Substitutions in a minibinder against a leucine-rich repeat protein

The starting design is a 78-residue minibinder modelled against a leucine-rich repeat domain-containing protein from Flavobacterium psychrophilum. All structures and outcomes here come from computation, not from laboratory measurement.

Target sequence, possibly one domain of the protein: MKKLLFFILIPFLGIAQDFTANHIRYTITSSTAPFTVKVARNANFTGAAEIPETVAYNSENYAVTAIGESAFEGCTTLTSVTIPNSATSIGRYAFVGCSGLISVTIPNSVTTIGDEAFADCSGLTSVTIPNSVTDIENGAFFSCSGLTSVTIPNSVT

Starting design: MKGERMIELVEDFFRERGFLVDVEAKEDSFEVTVPPRKEEMKKFGYHAVELFKAIKKNSDEYAGKPVTVHADTSLLNQ

Predicted structure:
Amino acid sequence: MKKLLFFILIPFLGIAQDFTANHIRYTITSSTAPFTVKVARNANFTGAAEIPETVAYNSENYAVTAIGESAFEGCTTLTSVTIPNSATSIGRYAFVGCSGLISVTIPNSVTTIGDEAFADCSGLTSVTIPNSVTDIENGAFFSCSGLTSVTIPNSVT
Amino acid sequence: MKGERMIELVEDFFRERGFLVDVEAKEDSFEVTVPPRKEEMKKFGYHAVELFKAIKKNSDEYAGKPVTVHADTSLLNQ
Repeated sequence: MKKLLFFILIPFLGIAQDFTANHIRYTITSSTAPFTVKVARNANFTGAAEIPETVAYNSENYAVTAIGESAFEGCTTLTSVTIPNSATSIGRYAFVGCSGLISVTIPNSVTTIGDEAFADCSGLTSVTIPNSVTDIENGAFFSCSGLTSVTIPNSVT
Repeated sequence: MKGERMIELVEDFFRERGFLVDVEAKEDSFEVTVPPRKEEMKKFGYHAVELFKAIKKNSDEYAGKPVTVHADTSLLNQ
């Protein structure tokens, strides 16, 4: 009886690679043109997060297309963030617990604000949601106890 | 008309949650003023988004304008 040596080749999608540039972590989301990254989790980030439209890694320029899930979760000493015009989404929990964040500008490139993305941002006093946004997921602004004004565009479904 | 069904829907939405509100339809927006209690301020953003969705779904008078929800902070104990 012939022994059948059988290897199942399981196709895998590319393994995510993380890197740090200027104190900000990124996950590669496309390693072929067009090269893209998302902001990865940055635990205990302090001060100003100045996220560029592009970041260089291994001699390639990657477009920053998303603020990733939990990107700044629990960063109580994050004081400001610059979200680049290349970003199309703000992920689940992206700024949850950023109690030191007083304001945020959501650029006209963003279409989705994820689940609890700004939950517990107790320092926010107002937010303006651009006409590009179509999806505000559950609890995006829950427990924003300093928030006294919200303007929601008709693009939101 | 200044969105009378819209005003009634907004008033009902907040009354069901224990609030009395002032509602004003303006040319560029619907303006809702809520006299919140301090404990309810943590839910303000959530209620603002939920109100907008209720308006869009249930109001024949919704004119496709932005909706701004304000808290009347003069009633907060600070």

The binder's third strand lies alongside a target strand, with binder V67, V69 and A71 making backbone hydrogen bonds to target I152, V150 and T148. Its second helix covers the neighbouring hydrophobic surface: binder F44 rests on target L147 through V150, binder A48 on target V150, binder V49 on target I136, and binder F52 around target I152. Every substitution below is in the binder, and each design is built from and compared with the best design so far.

Is the interaction with the target likely to be reinforced by G to N at position 3? Yes, it is predicted to be greatly reinforced. Neither residue steadily touches the target from this spot in the first helix. Elsewhere, binder Y46 and V49 gain contact with target N138, and V49 also reaches target F141, while binder F52 leaves target P153, N154 and V156. Replacing a flexible glycine may change how the helices settle. N3 is carried forward.

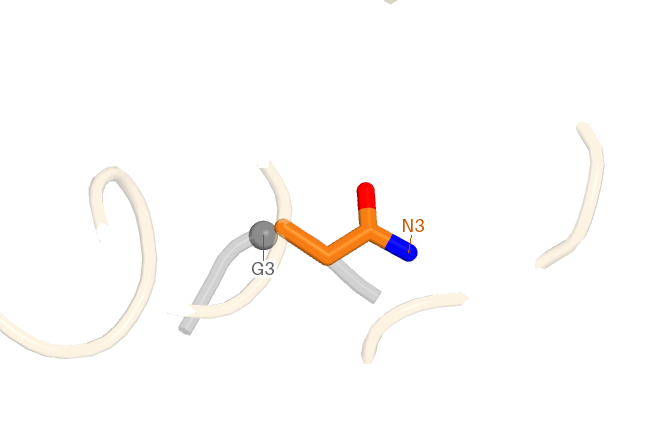
G to N at position 3, with the old residue in gray and the new in orange; target residues, otherwise blue, are too distant to be drawn. These views use one predicted model apiece and draw its polar contacts as dashes; the description keeps to bonds found in a majority of the models.

Are F to Y at position 44, A to E at position 48 and T to I at position 73 likely to hurt the interaction? Yes, they are predicted to hurt it badly, and no reliable pose emerges. Binder F44 and A48 had both rested on target V150, while binder T73 only grazed target T148. A hydroxyl and a charge could be costly to bury on that hydrophobic patch, though no substitution is tested alone. All are dropped.

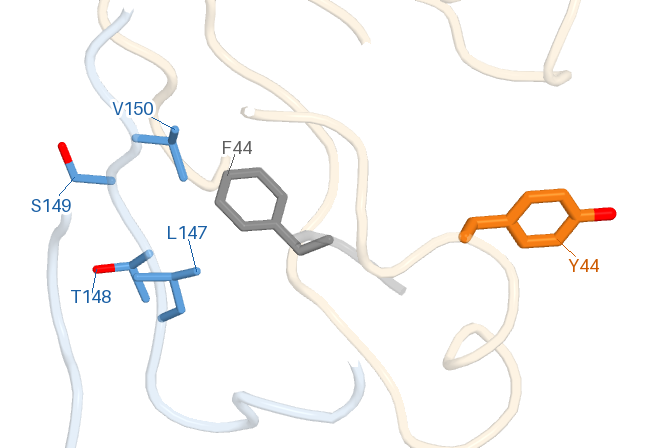
F to Y at position 44, laid onto the earlier pose beside target L147, T148, S149 and V150.

In which direction does A to L at position 54 shift affinity? Neither; predicted affinity is about the same. Although this position belongs to the helix that covers the target, neither side chain makes a lasting contact, so the added bulk apparently finds nothing to hold. A54 stays.

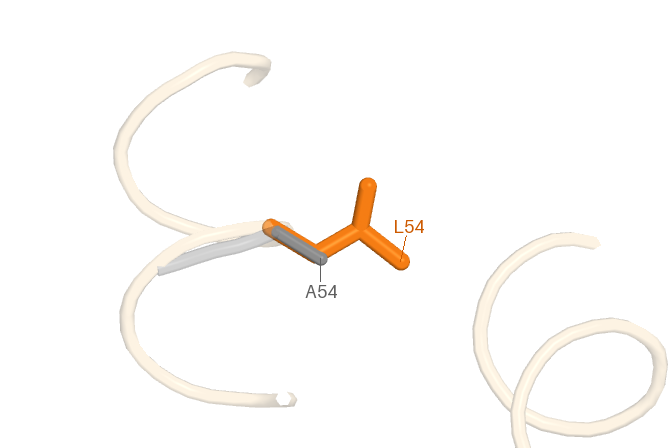
A to L at position 54, with no target residue near enough to draw.

Can K to Y at position 43 and D to N at position 60 be regarded as beneficial for engaging the target? Yes, they are predicted to be beneficial. Binder K43 only brushed target F142, whereas the tyrosine lies against it, a reasonable pairing of aromatic rings. Loop position 60 loses a negative charge and stays off the target, and binder K56 loses a hydrogen bond to the backbone of target V133. Either substitution could account for the gain, and both are kept.

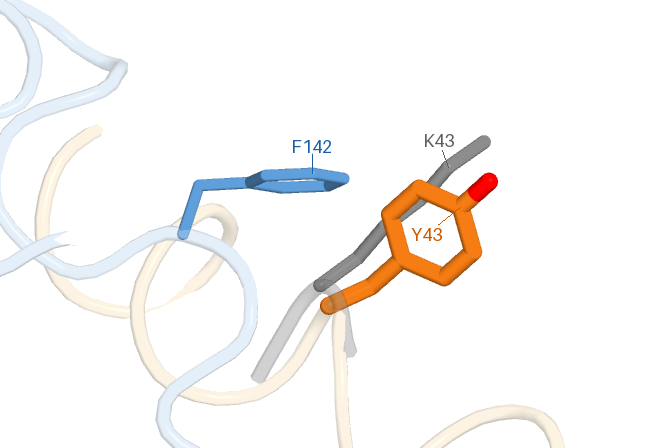
K to Y at position 43, with target F142.

Would R to Y at position 37 and G to K at position 64 hurt the interaction? Yes, the prediction is far worse, and the binder can no longer be placed with confidence. Both positions are in loops: binder R37 had no steady contact, and binder G64 skimmed target N154. Those sparse contacts do not explain the loss, and the pair is discarded.

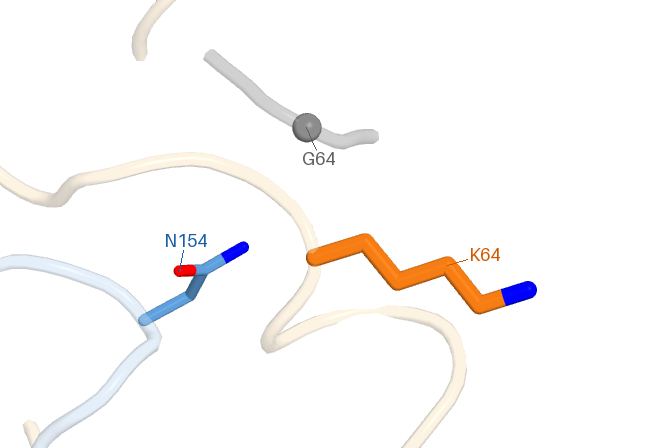
G to K at position 64, with target N154.

Is the interaction likely to be reinforced by Y to E at position 43, S to K at position 59 and G to S at position 64? No, it is likely left as is. The glutamate keeps little of the contact with target F142, and the two loop positions, before and after, only graze the target, mostly around N154 to V156. Binder K56 regains its bond to target V133 while binder F44 leaves target S149, so small gains and losses may cancel. The best design so far stands.

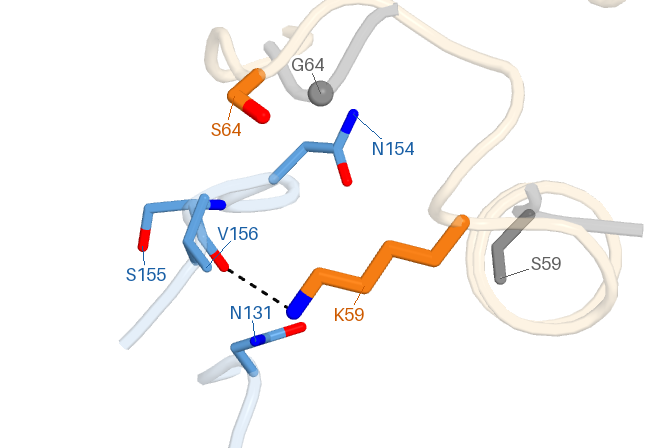
S to K at position 59 and G to S at position 64, with target N131, N154, S155 and V156.

Which way do P to A at position 35, S to K at position 59 and G to K at position 64 shift affinity? Upward; predicted affinity rises sharply. Binder K64 now lies against target V156, offering a long hydrocarbon stem that glycine lacks, and the backbone of binder K65 bonds to target N154. Binder Y46 reaches target G139 and binder K56 bonds to target V133, although some packing at target T148 and S149 goes. Binder A35 and K59 make no steady contact.

K64 is the tempting explanation, but the same lysine fared very poorly alongside binder Y37, so its value may depend on its companions. All three substitutions are carried forward.

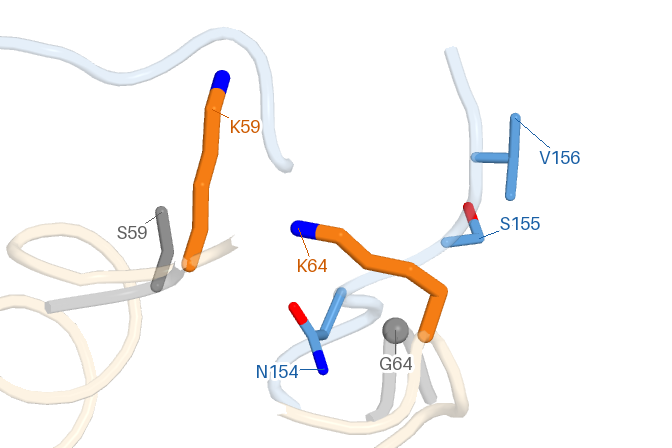
G to K at position 64 and S to K at position 59, with target N154, S155 and V156.

Can Y to L at position 62 be counted as beneficial? No, it is predicted to be inconsequential. Neither residue in this loop holds on to the target, and a new contact between binder I55 and target N154 brings no evident advantage. Y62 remains.

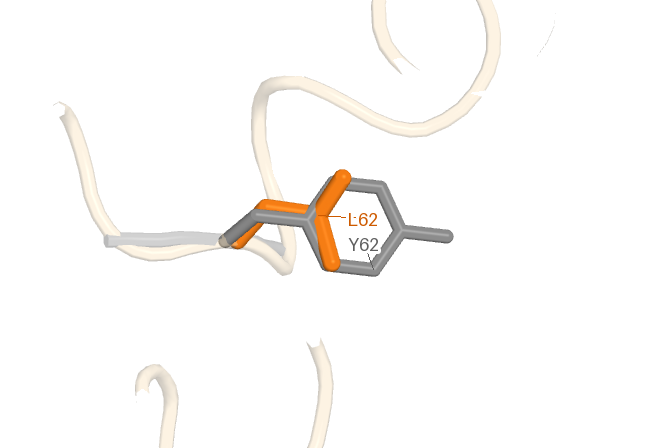
Y to L at position 62, with no target residue close enough to show.

Is M to R at position 6 likely to reinforce the interaction? No, it is predicted to undermine it severely. Binder M6, in the first helix, had only a glancing contact with target N154, and the arginine has no steady one. Yet binder A63 and K65 each lose a backbone bond to that asparagine, and binder Y46 leaves target G139. Methionine may support the binding loop in a way a charged residue cannot. It is retained.

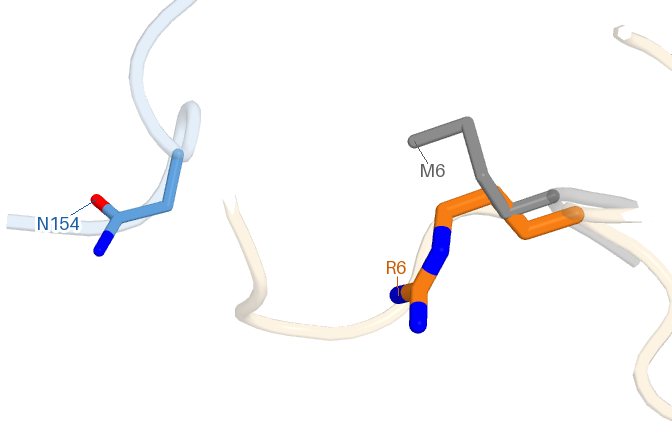
M to R at position 6, with target N154.

Is L to Y at position 51 likely to hurt the interaction? Yes, the predicted harm is large. Both side chains reach target I152 from the second helix, but with tyrosine, binder K65 loses its backbone pairing with target N154 and binder Y46 leaves target G139. New packing of binder A71 on target T148 does not compensate. The larger, more polar ring may fit poorly here and disturb its neighbours. L51 stays.

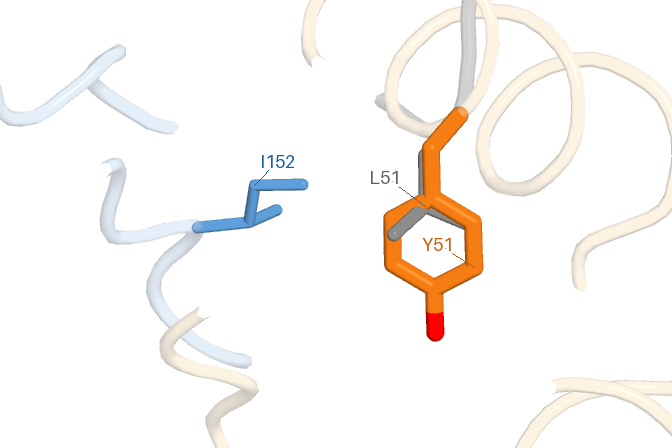
L to Y at position 51, with target I152.

In which direction do K to E at position 64 and P to A at position 66 move affinity? Neither; it is likely unchanged. Binder E64 still lies against target V156, and binder A66 against target P153. The backbone of E64 gains a bond to target N154 as binder A63 and K65 each lose one. Tolerance of the reversed charge suggests that the stem at position 64 matters more than its tip. Neither substitution is adopted.

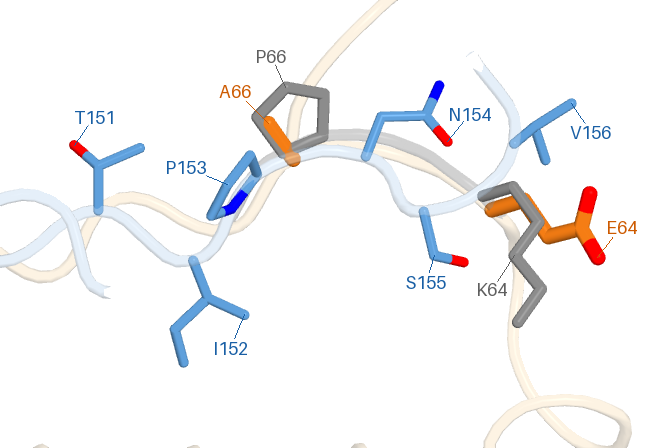
K to E at position 64 and P to A at position 66, with target T151 through V156.

Can M to S at position 6 be regarded as beneficial? No, it is predicted to be detrimental. The light touch on target N154 disappears, along with a bond from binder K65 to that residue and the contact of binder Y46 with target G139, despite some new packing elsewhere. Since both a small polar residue and a long charged one do worse, methionine's hydrophobic bulk is probably what counts. M6 is kept.

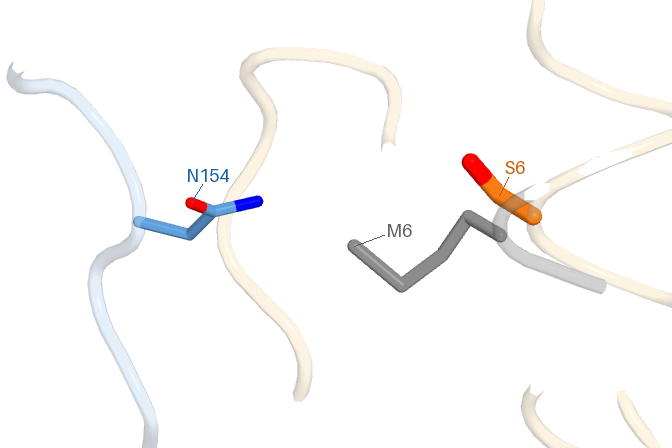
M to S at position 6, with target N154.

Do I to Y at position 55, K to S at position 64 and T to I at position 68 reinforce the interaction? No, they are predicted to undermine it. Binder Y55 keeps the contact with target I152 and adds packing and a hydrogen bond at target S155. However, the serine gives up target V156, the isoleucine lacks the hydroxyl with which threonine can bond to target T151, and the binder loop loses its backbone bonds to target N154. The losses seem to outweigh the gain, though the blame cannot be divided. The design is set aside.

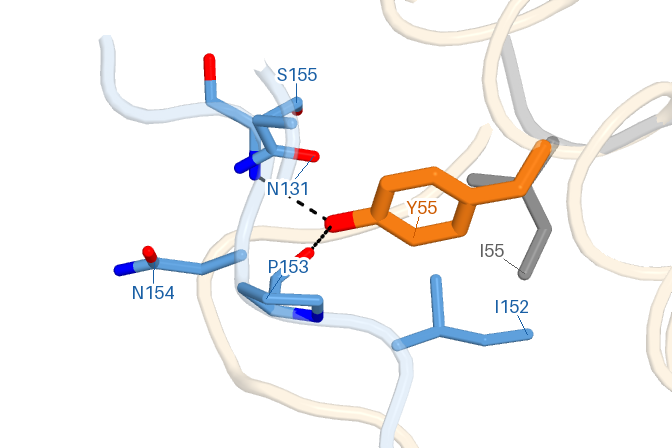
I to Y at position 55, with target N131 and I152 through S155.

Would V to H at position 49 hurt the interaction? Yes, it is expected to. Binder V49 nestles among target I136, N138 and F141. Histidine keeps target I136 and bonds to its backbone, but trades the other two for target E137, while binder Y46 and F52 also lose contacts. A compact hydrophobic residue appears to suit this spot better than a polar ring, so V49 remains.

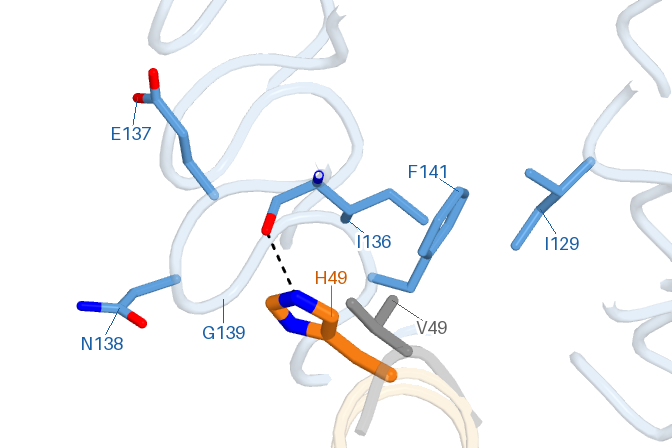
V to H at position 49, with target I129, I136 through G139, and F141.

Which way does V to I at position 69 shift affinity? Neither way; predicted affinity holds about level. Both residues make the same backbone bond to target V150, and both are branched hydrophobic residues well suited to a strand. V69 stays.

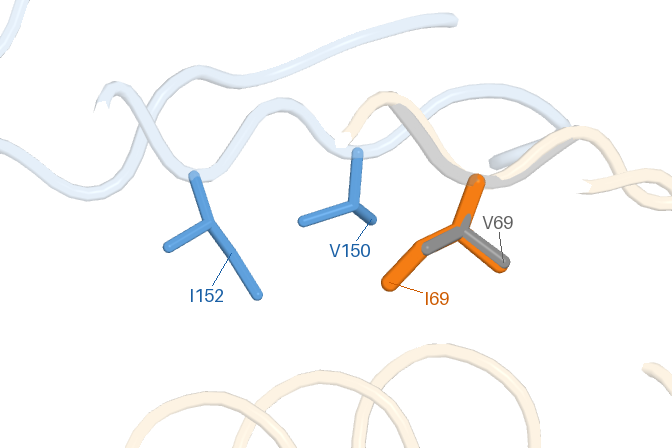
V to I at position 69, with target V150 and I152.

Are K to L at position 65, V to W at position 69 and H to L at position 70 beneficial for engagement? No, they are predicted to be strongly detrimental. Binder W69 keeps the strand bond and adds packing against target V150 and I152, and binder L70 sits closer on target S149. But position 65 loses its backbone bonds to target N154, binder A48 leaves target V150, and binder Y46 and V49 leave target N138. The tryptophan may crowd the helix, although its effect is not isolated. None is kept.

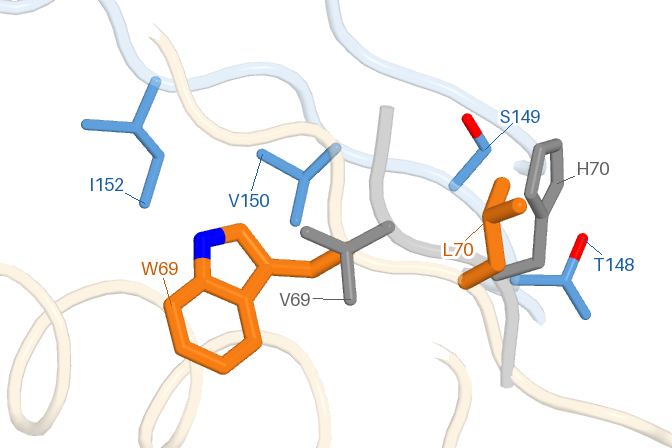
V to W at position 69 and H to L at position 70, with target T148, S149, V150 and I152.

Is the interaction likely to be reinforced by Y to K at position 43? No, it is likely left as is. The restored lysine lies against target F142, as the tyrosine does. An aromatic ring therefore seems unnecessary in this setting, which cautions against crediting it alone for the earlier gain shared with binder N60. Y43 is retained.

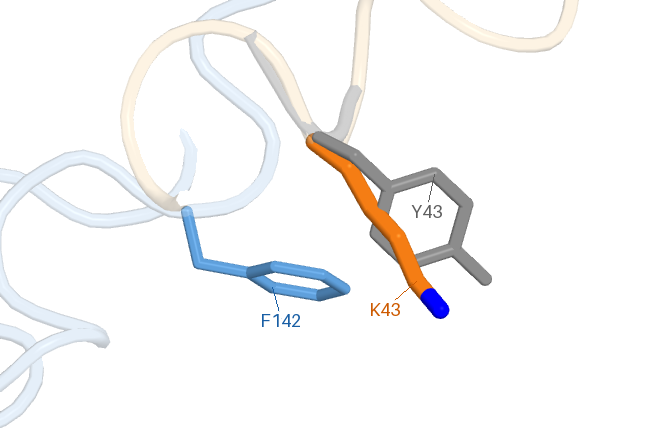
Y to K at position 43, with target F142.

Are K to Y at position 53 and V to Q at position 69 likely to hurt the interaction? Yes, the prediction is far worse. Binder Y53 still packs against and bonds to target I136, but lacks the lysine's bond to target N138. Binder Q69 loses the strand pairing with target V150, and the pose shifts so that binder D28 and F30 pair with target N154 and I152. A polar residue at position 69 may unsettle the original strand, though the tyrosine could contribute too. Both are dropped.

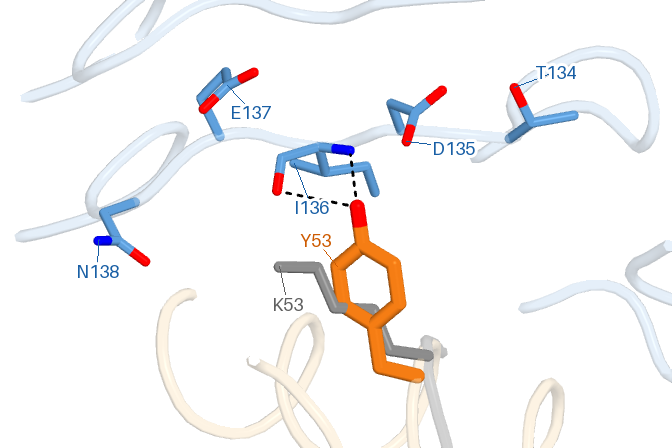
K to Y at position 53, with target T134 through N138.

The best design overall is the one completed by A35, K59 and K64, added to N3, Y43 and N60. It is predicted to engage the target far better than the starting design, with a confidently modelled interface.

Final design: MKNERMIELVEDFFRERGFLVDVEAKEDSFEVTVAPRKEEMKYFGYHAVELFKAIKKNKNEYAKKPVTVHADTSLLNQ

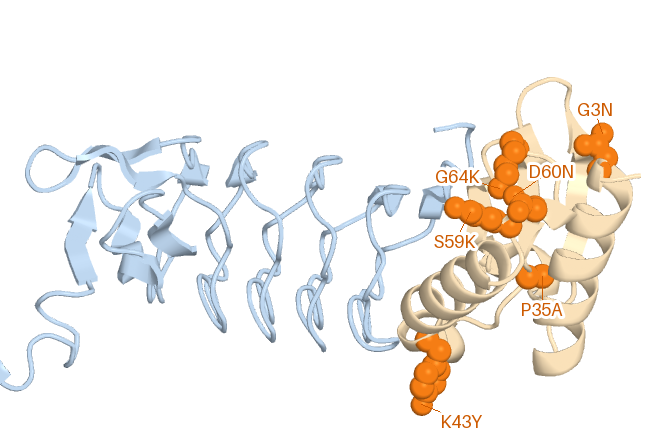
The final complex, with the target in pale blue, the binder in pale orange and side chains that differ from the start as orange spheres.

What does this target want from a binder? The predictions favor a strand whose backbone at positions 67, 69 and 71 pairs with target I152, V150 and T148, with valine or isoleucine at 69 and a threonine at 68 that can bond to target T151. They also favor a preceding loop that offers backbone bonds to target N154, with a long side chain at 64, apparently of either charge, against target V156.

Along the binder's helix, the favored design places hydrophobic F44, A48, V49, L51, F52 and I55 over target I136, F141, L147, V150 and I152. Binder K42, K53 and K56 add hydrogen bonds, binder Y46 covers target N138 and G139, and position 43 is tolerant. In the first helix, asparagine at 3 and methionine at 6 are preferred despite little direct contact. The predictions argue against larger polar rings at 49 and 51 and, less certainly because they came with other substitutions, against added polarity at 44 and 48 or a bulky or polar residue at 69.